Q: The target is a bacterial HicA family toxin from a type II toxin-antitoxin system.

Target sequence: MPVTYDQFRQVLRKLGYELVRSRKHETWRLKLPDGTERTVRVSHQHGRDIPPPIFAEMLRQAGMTRDEFERWRRDP

Starting antibody Fv: VH: QVQLVQSGAEVKKPGSSVKVSCKASGYGALEYPISWVRQAPGQGLEWIGGIIPLYNVANYNAKFQGRVTITVDKSTTTAYMELSSLRSEDTAVYFCARSDYKLRFGALDVWGQGTTVTVSS VL: DIQMTQSPSSLSASVGDRVTITCKASQSISDKLAWYQQKPGKAPKFLIYAASNLYSGVPDRFSGSGSGTDFTLTISSLQPEDFATYFCQQYKDSPLTFGQGTKLEIK

In silico complex, binder last:
Amino acid sequence: MPVTYDQFRQVLRKLGYELVRSRKHETWRLKLPDGTERTVRVSHQHGRDIPPPIFAEMLRQAGMTRDEFERWRRDP
Amino acid sequence: QVQLVQSGAEVKKPGSSVKVSCKASGYGALEYPISWVRQAPGQGLEWIGGIIPLYNVANYNAKFQGRVTITVDKSTTTAYMELSSLRSEDTAVYFCARSDYKLRFGALDVWGQGTTVTVSS
Amino acid sequence: DIQMTQSPSSLSASVGDRVTITCKASQSISDKLAWYQQKPGKAPKFLIYAASNLYSGVPDRFSGSGSGTDFTLTISSLQPEDFATYFCQQYKDSPLTFGQGTKLEIK
């Protein structure tokens, strides 16, 4: 099933990422308990489906498999 | 519903190591952080540390100063806690417990049954 | 580290009594406080999170209150099955820390 940019943002929010403003892309940042950080860059698009190559890259930046992402998307 | 089942009791000599397993089962078994908590006989509860399985990130109570390693094996949905250089005061029941928060160590809503570790000469 | 101090260390009460246990944090923890019940030989049982929210399946005779540094667990009408030790736990900052426990004995 296709995933929209807003659906991806909702998973990032569930994980505790915070939006950091950028000029070209949104930068979403997560601080981990060991002091390291992860970042995911998200196009300014919203309800549009994420093209498959871009979705794969966003998953890689988030450090998630597709299956992990789908489980978190379903999690209330 | 998530269940946490721990490995069996251990009797150890001072200076040795112990590795306790905590198998998570049920829907979303390792979506939440796992903490390790111990309880010496007749004493209170002490947080040892925990792990965030999604990112394989562990955090430890400084009291255990390099003696503890917490790991997770996602393929078996099992967390491990290894405590080295054991001393008699490490005699305790060791619990694993799941955080109620997804990427932070929070309140502990599901607990394993406990693993008794006895350190004696 | 944030230290958690419970009062009293033990108490005896009768079935039907209203029982209050307090927990004090060494610095503000906002509402990041949980309460647990532990019976001998068993793992702790989750009761309350965020100071006042009752966990699913916990009898409504249990309630929690407080914010900042001072917190209270109340059992409005003590039942025989409430004999146990109760612990508070802060989850504001690492390391997670627990109170020393309050042993509740039923007369």

All structures and binding outcomes here are computed, not measured.

With each chain numbered sequentially, the first trial is heavy-chain L103→K in CDR-H3, where leucine rests against target L15 and L30. Give me a call: keep, cut, or indifferent?

A: Cut; predicted binding worsens sharply. The variant has no reliable modelled placement. A charged lysine probably suits this pair of nonpolar target leucines poorly.

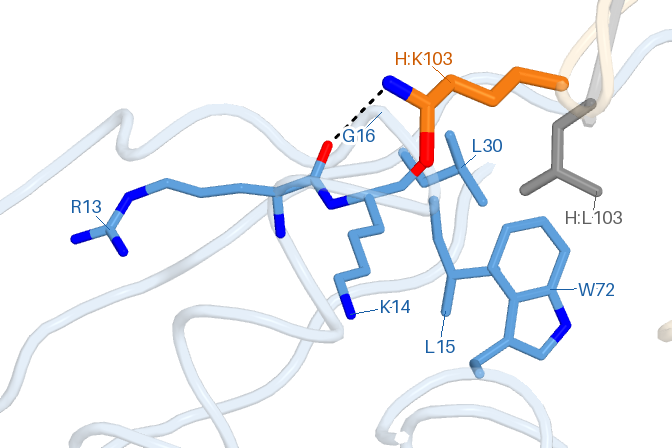
Heavy-chain L103→K is shown with the old side chain gray, the new one orange, and target residues including L15 and L30 blue. Each close-up shows one of several predicted models, with close polar atoms joined by dashes; the description keeps to bonds found in a majority of the models.

Q: In CDR-H2, heavy-chain Y55 contacts target L30, L32, R38, A62 and G63, and hydrogen-bonds to Y17 and the A62 backbone. Heavy-chain A58 grazes target D34. What is the expected outcome of Y55→S with A58→L, relative to the running best?

A: Binding is likely much impaired, and the bound arrangement is uncertain. Serine may be too small and polar here, or the added leucine may disturb the loop. The starting design stays.

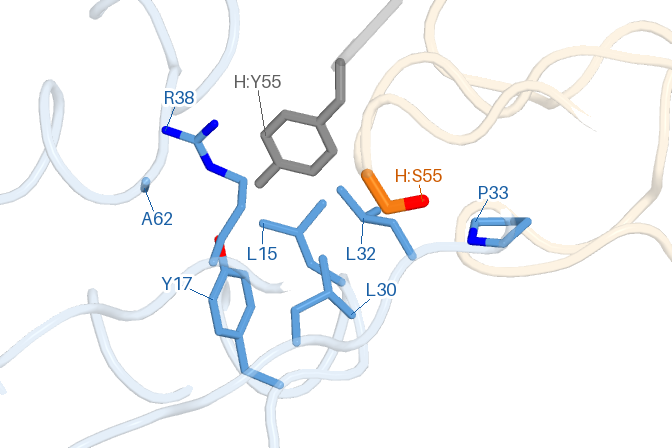
Heavy-chain Y55→S is overlaid on the earlier design's pose, near target Y17, L30, L32 and R38.

Q: Heavy-chain K102 in CDR-H3 lies against target W72 and forms a salt bridge with D75. Should K102→Y be considered a gain-of-binding variant?

A: No, predicted binding is about the same, so it is not kept. Tyrosine contacts target K14, L15, W72 and D75, with a hydrogen bond to D75 and a backbone-to-backbone one to K14. These gains may just offset the lost salt bridge.

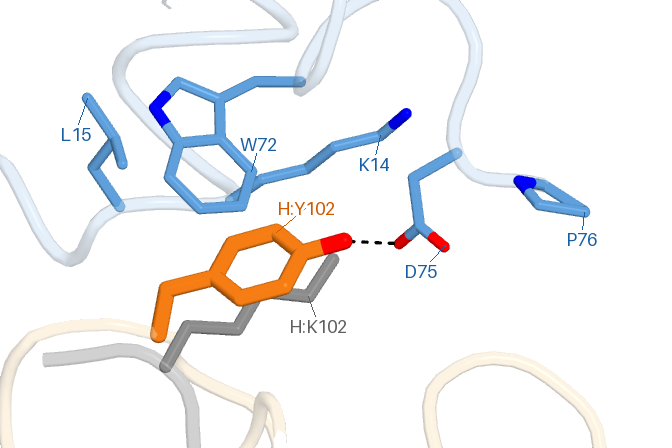
Heavy-chain K102→Y is shown beside target K14, L15, W72 and D75.

Q: Heavy-chain E31 in CDR-H1 forms a salt bridge with target R71 but sits near the like-charged D75. Heavy-chain V57 touches target L32 and D34. Is E31→M with V57→Y expected to increase affinity?

A: No; little change is expected, and neither is kept. Methionine lies against target R71, W72 and D75, while tyrosine meets P33 and D34 and hydrogen-bonds to the D34 backbone. Heavy-chain K102 also reaches target K14. The added contact may balance the missing charge pair.

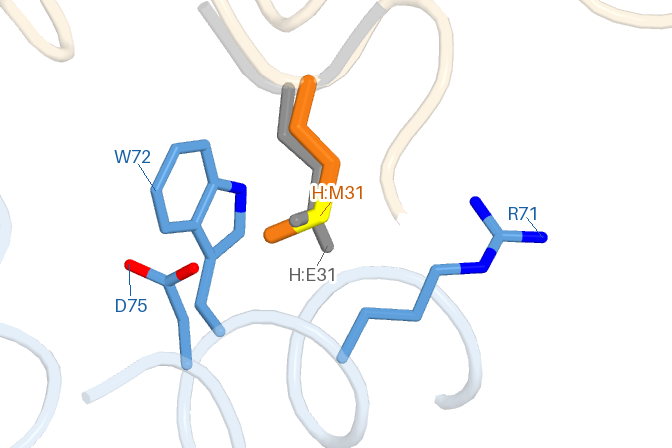
Heavy-chain E31→M is shown with target R71, W72 and D75.

Q: What verdict would you give heavy-chain Y55→L, V57→T and K102→Y together? The old residues contact, respectively, the target patch around Y17 and A62, target L32 and D34, and target W72 and D75.

A: Favourable; predicted binding goes up, and this becomes the running best. Heavy-chain L55 only brushes target L32 and R38, and heavy-chain T57 has no persistent contact. Heavy-chain Y102 repeats its earlier interactions, while light-chain K32 gains a salt bridge with target E18. Since K102→Y alone is neutral, the smaller CDR-H2 residues seem to matter, perhaps by letting the antibody settle differently.

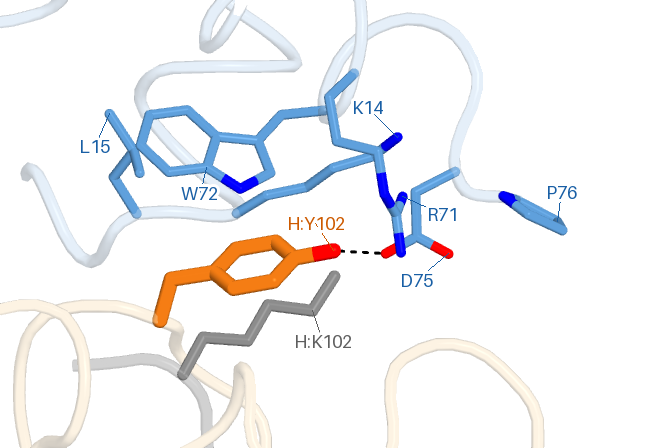
Heavy-chain K102→Y is shown among target K14, L15, R71, W72 and D75.

Q: Heavy-chain Y102 now hydrogen-bonds to target K14 and D75. Heavy-chain L103 touches target L15 and L30 and shares a backbone hydrogen bond with L15. True or false: Y102→Q with L103→W would boost affinity.

A: False; predicted affinity drops steeply, and the pair is discarded. No dependable complex emerges. Glutamine gives up the aromatic surface and tryptophan may crowd the target leucines, but this trial cannot separate those effects.

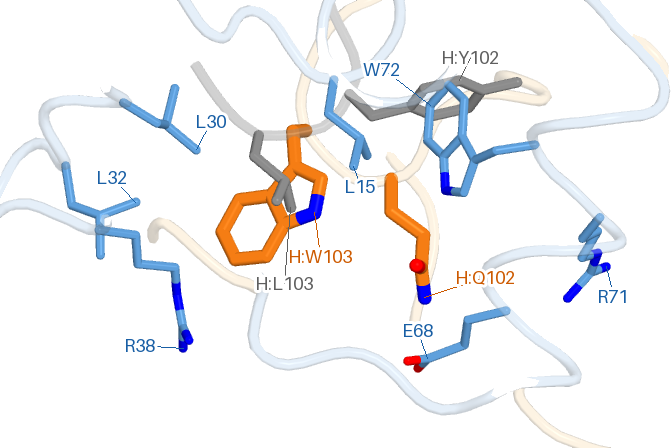
Heavy-chain L103→W and Y102→Q are shown with target L15, L30, L32 and W72.

Q: Heavy-chain Y101 rests on target L15 and G16, and light-chain K92 in CDR-L3 forms a salt bridge with target E18. Keep, cut, or indifferent on heavy-chain Y101→R with light-chain K92→D?

A: Cut; modelled binding worsens. Arginine retains target G16 and hydrogen-bonds to the R13 backbone, but loses L15. Aspartate puts a negative charge beside target E18, plausibly turning attraction into repulsion. Either replacement could contribute.

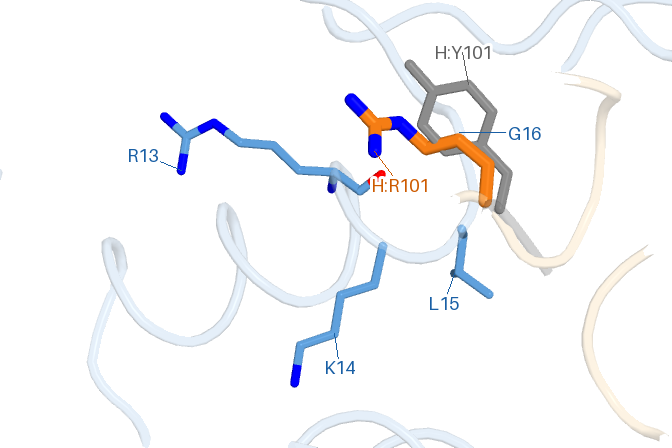
Heavy-chain Y101→R is shown beside target R13, K14, L15 and G16.

Q: Report the expected outcome of heavy-chain L103→W alone, replacing the leucine that sits against target L15 and L30.

A: Binding is likely far weaker than for the running best, so leucine stays. The variant cannot be placed with confidence. Tryptophan is hydrophobic yet fares badly, as lysine does, which suggests that this spot needs the right size and shape as well as nonpolar character.

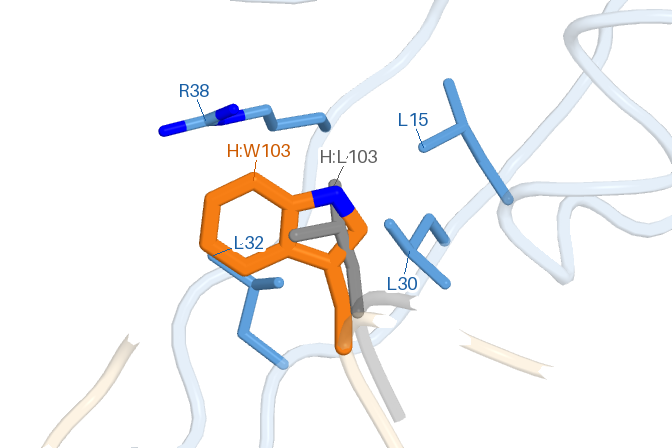
Heavy-chain L103→W is shown with target L15, L30, L32 and R38.

Q: In CDR-H1, heavy-chain Y27 skims target R71, and heavy-chain Y32 hydrogen-bonds to target D75, as does heavy-chain Y102. Is Y27→E with Y32→R and Y102→T a gain-of-binding variant?

A: No, it is predicted to lose a great deal of binding and is dropped. Its contacts are unresolved. Threonine probably cannot span target K14 to D75 as tyrosine does, though the new CDR-H1 charges may also hurt.

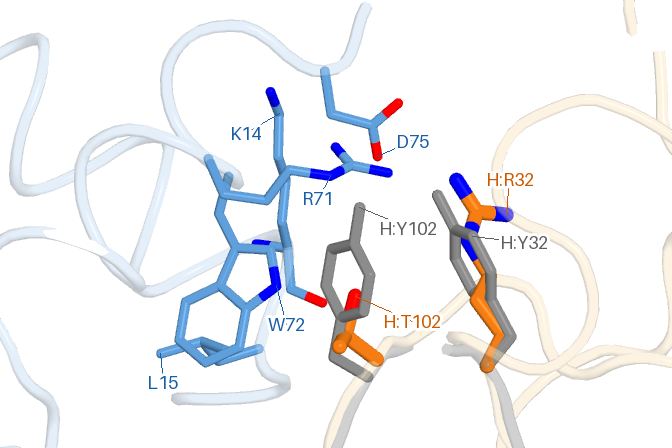
Heavy-chain Y102→T and Y32→R are overlaid on the earlier design's pose, near target K14, W72 and D75.

Q: Heavy-chain I52 in CDR-H2 leans on target P33. Is I52→A expected to increase affinity?

A: Yes, an increase is expected, and alanine joins the running best. It hardly reaches target P33 itself, but heavy-chain T57 now settles against target P33 and D34. Removing bulk may let the neighbouring part of the loop move closer.

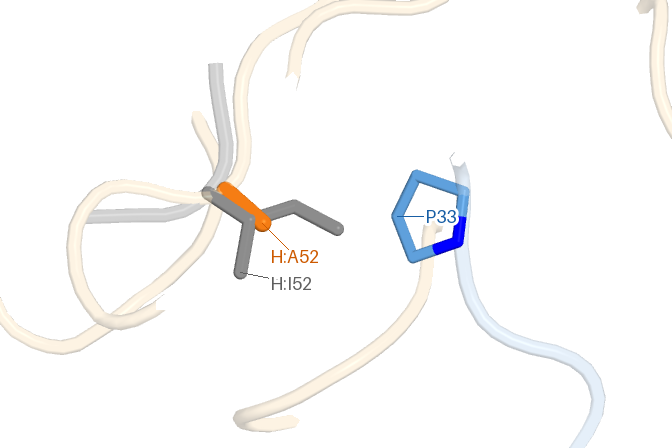
Heavy-chain I52→A is shown beside target P33.

Q: Heavy-chain L54 touches target W72, heavy-chain Y102 spans target K14, L15, W72 and D75, and heavy-chain R104 lies along target G16 and L30. What is your verdict on L54→I, Y102→W and R104→E?

A: Unfavourable; computed binding falls a long way, and none is kept. With no trustworthy bound structure, the cause is open. The larger ring, the charge reversal and isoleucine's different branching could each disturb the fit.

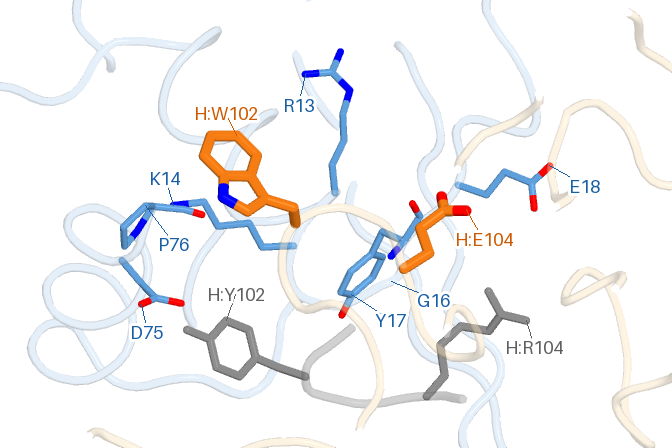
Heavy-chain Y102→W and R104→E are overlaid on the earlier design's pose, near target K14, G16, E18 and D75.

Q: Heavy-chain Y32 hydrogen-bonds to target D75, while heavy-chain N59 in CDR-H2 touches target P33 and hydrogen-bonds to its backbone. True or false: Y32→N with N59→I would boost affinity.

A: True, predicted affinity goes up, and both are carried forward. Heavy-chain N32 makes no lasting contact, heavy-chain I59 sits against target P33, and heavy-chain T57 loses target D34. Isoleucine may suit the nonpolar proline ring, but the contacts do not readily explain the gain, and neither replacement is isolated.

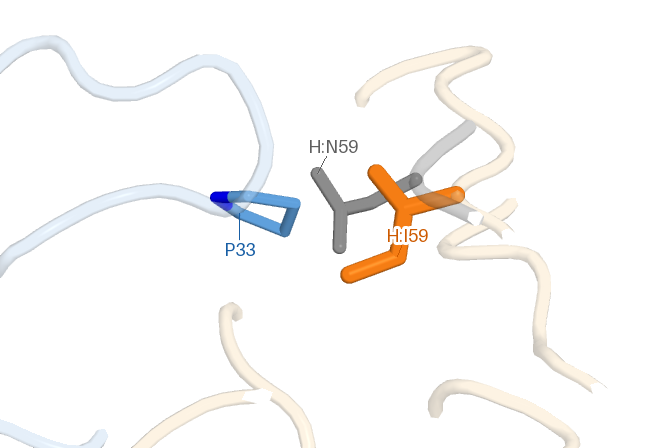
Heavy-chain N59→I is shown beside target P33.

Q: Heavy-chain E31 pairs with the charge of target R71. Heavy-chain Y102 lies against target K14, L15 and W72 and hydrogen-bonds to D75. What is your call on E31→W with Y102→Q?

A: Cut; predicted binding is much worse. Tryptophan covers target R71, W72 and D75, without the salt bridge. Glutamine preserves the hydrogen bonds to target K14 and D75 but no longer nestles against K14. Heavy-chain Y27 and Y101 also lose target R71 and L15, respectively. Keeping those hydrogen bonds appears insufficient to offset the other losses.

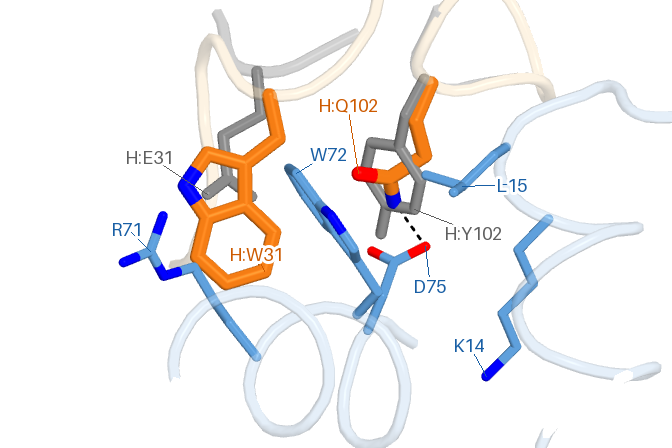
Heavy-chain Y102→Q and E31→W are shown with target K14, L15, R71, W72 and D75.

Q: Heavy-chain D100 grazes target K14, heavy-chain Y102 reaches from target K14 to D75, and heavy-chain R104 contacts target G16 and L30. What outcome do you expect from D100→S, Y102→R and R104→G?

A: Binding is likely severely impaired, so the running best stands. Serine still only grazes target K14. Arginine gains a salt bridge with target D75 but loses W72, and glycine just brushes target L15. Light-chain K32 also loses its salt bridge with target E18. Reduced contact and a more flexible loop may outweigh the new charge pair.

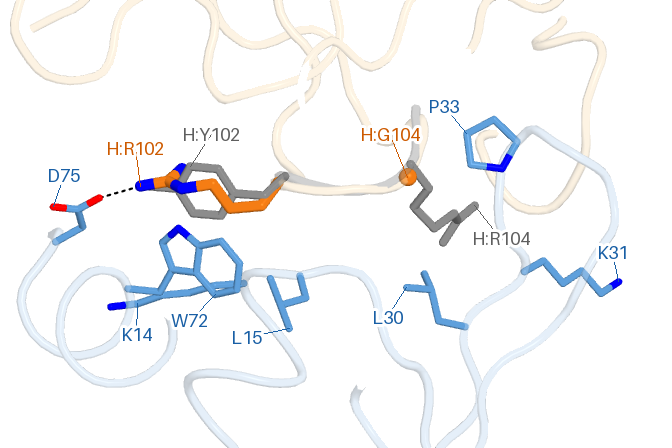
Heavy-chain Y102→R and R104→G are shown with target K14, L15, L30, W72 and D75.

Q: Heavy-chain Y27 rests against target R71, with heavy-chain Y102 and R104 placed as before. Should Y27→F with Y102→R and R104→D count as a gain of binding?

A: No, a large loss is predicted, and the set is rejected. The model finds no convincing way to seat it. Losing the tyrosine ring at heavy-chain 102 or putting a short acid at 104 could unsettle CDR-H3, though Y27→F cannot be cleared.

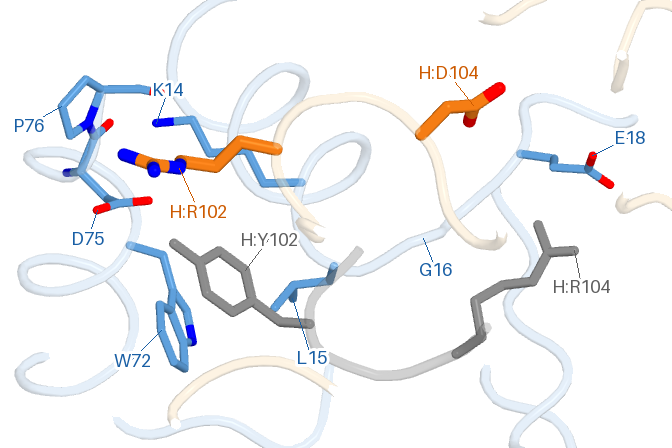
Heavy-chain Y102→R and R104→D are overlaid on the earlier design's pose, near target K14, G16, E18 and D75.

Q: Heavy-chain E31 pairs with target R71, heavy-chain I59 touches target P33, and heavy-chain Y101 covers target L15 and G16. Are E31→D, I59→S and Y101→N expected to increase affinity?

A: No; a large decrease is expected, and none is adopted. The binding geometry is unclear. Each side chain becomes smaller, so the salt bridge may be harder to make while nonpolar contact shrinks.

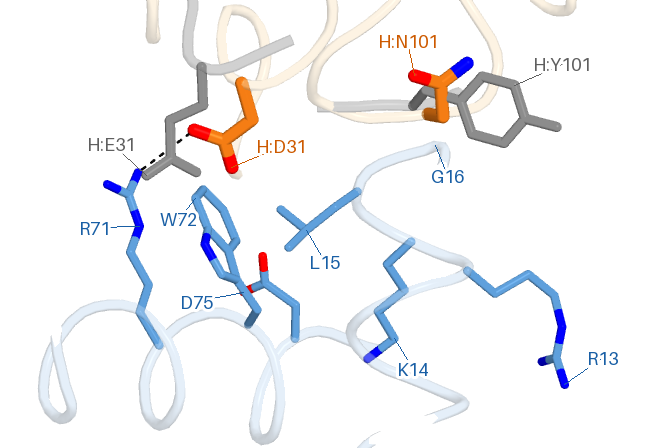
Heavy-chain Y101→N and E31→D are shown with target L15, G16, R71 and D75.

Q: Which design is best overall?

A: The one carrying heavy-chain Y32→N, I52→A, Y55→L, V57→T, N59→I and K102→Y. It is predicted to bind far better than the start, and its interface is modelled with confidence.

Final sequence: VH: QVQLVQSGAEVKKPGSSVKVSCKASGYGALENPISWVRQAPGQGLEWIGGIAPLLNTAIYNAKFQGRVTITVDKSTTTAYMELSSLRSEDTAVYFCARSDYYLRFGALDVWGQGTTVTVSS VL: DIQMTQSPSSLSASVGDRVTITCKASQSISDKLAWYQQKPGKAPKFLIYAASNLYSGVPDRFSGSGSGTDFTLTISSLQPEDFATYFCQQYKDSPLTFGQGTKLEIK

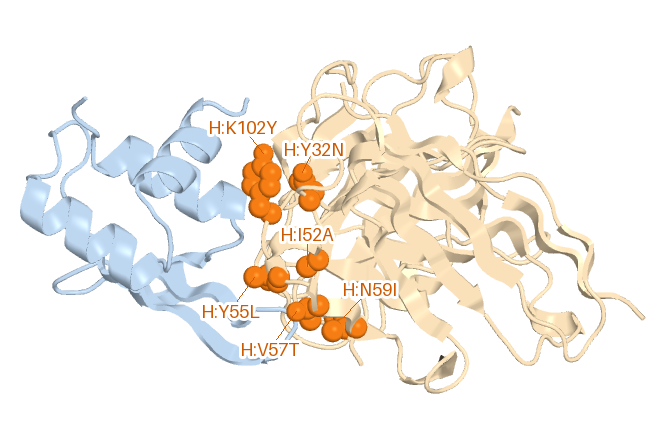
The whole final complex is shown with the target pale blue, the binder pale orange, and side chains that differ from the start as orange spheres.

Q: What does this target want from a binder?

A: The predictions favour a heavy-chain CDR-H3 whose backbone hydrogen-bonds to target K14 and L15. The clearest preference is a medium-sized nonpolar leucine at heavy-chain 103, against target L15 and L30. Around it, the best design has aromatic heavy-chain Y101 over target L15 and G16, heavy-chain Y102 reaching target W72 and D75, and the long heavy-chain R104 along target G16 and L30.

At target P33, they favour largely nonpolar contact from heavy-chain L55, T57, I59 and F105, with a small residue at 52. Complementary charges complete the interface: heavy-chain E31 meets target R71, which heavy-chain Y27 also touches, and light-chain K32 and K92 meet target E18.

The predictions argue most directly against lysine or tryptophan at heavy-chain 103. They also disfavour giving up tyrosine at heavy-chain 101 or 102, putting an acid or glycine at 104, and placing an acid beside target E18, though those warnings rest on combined replacements.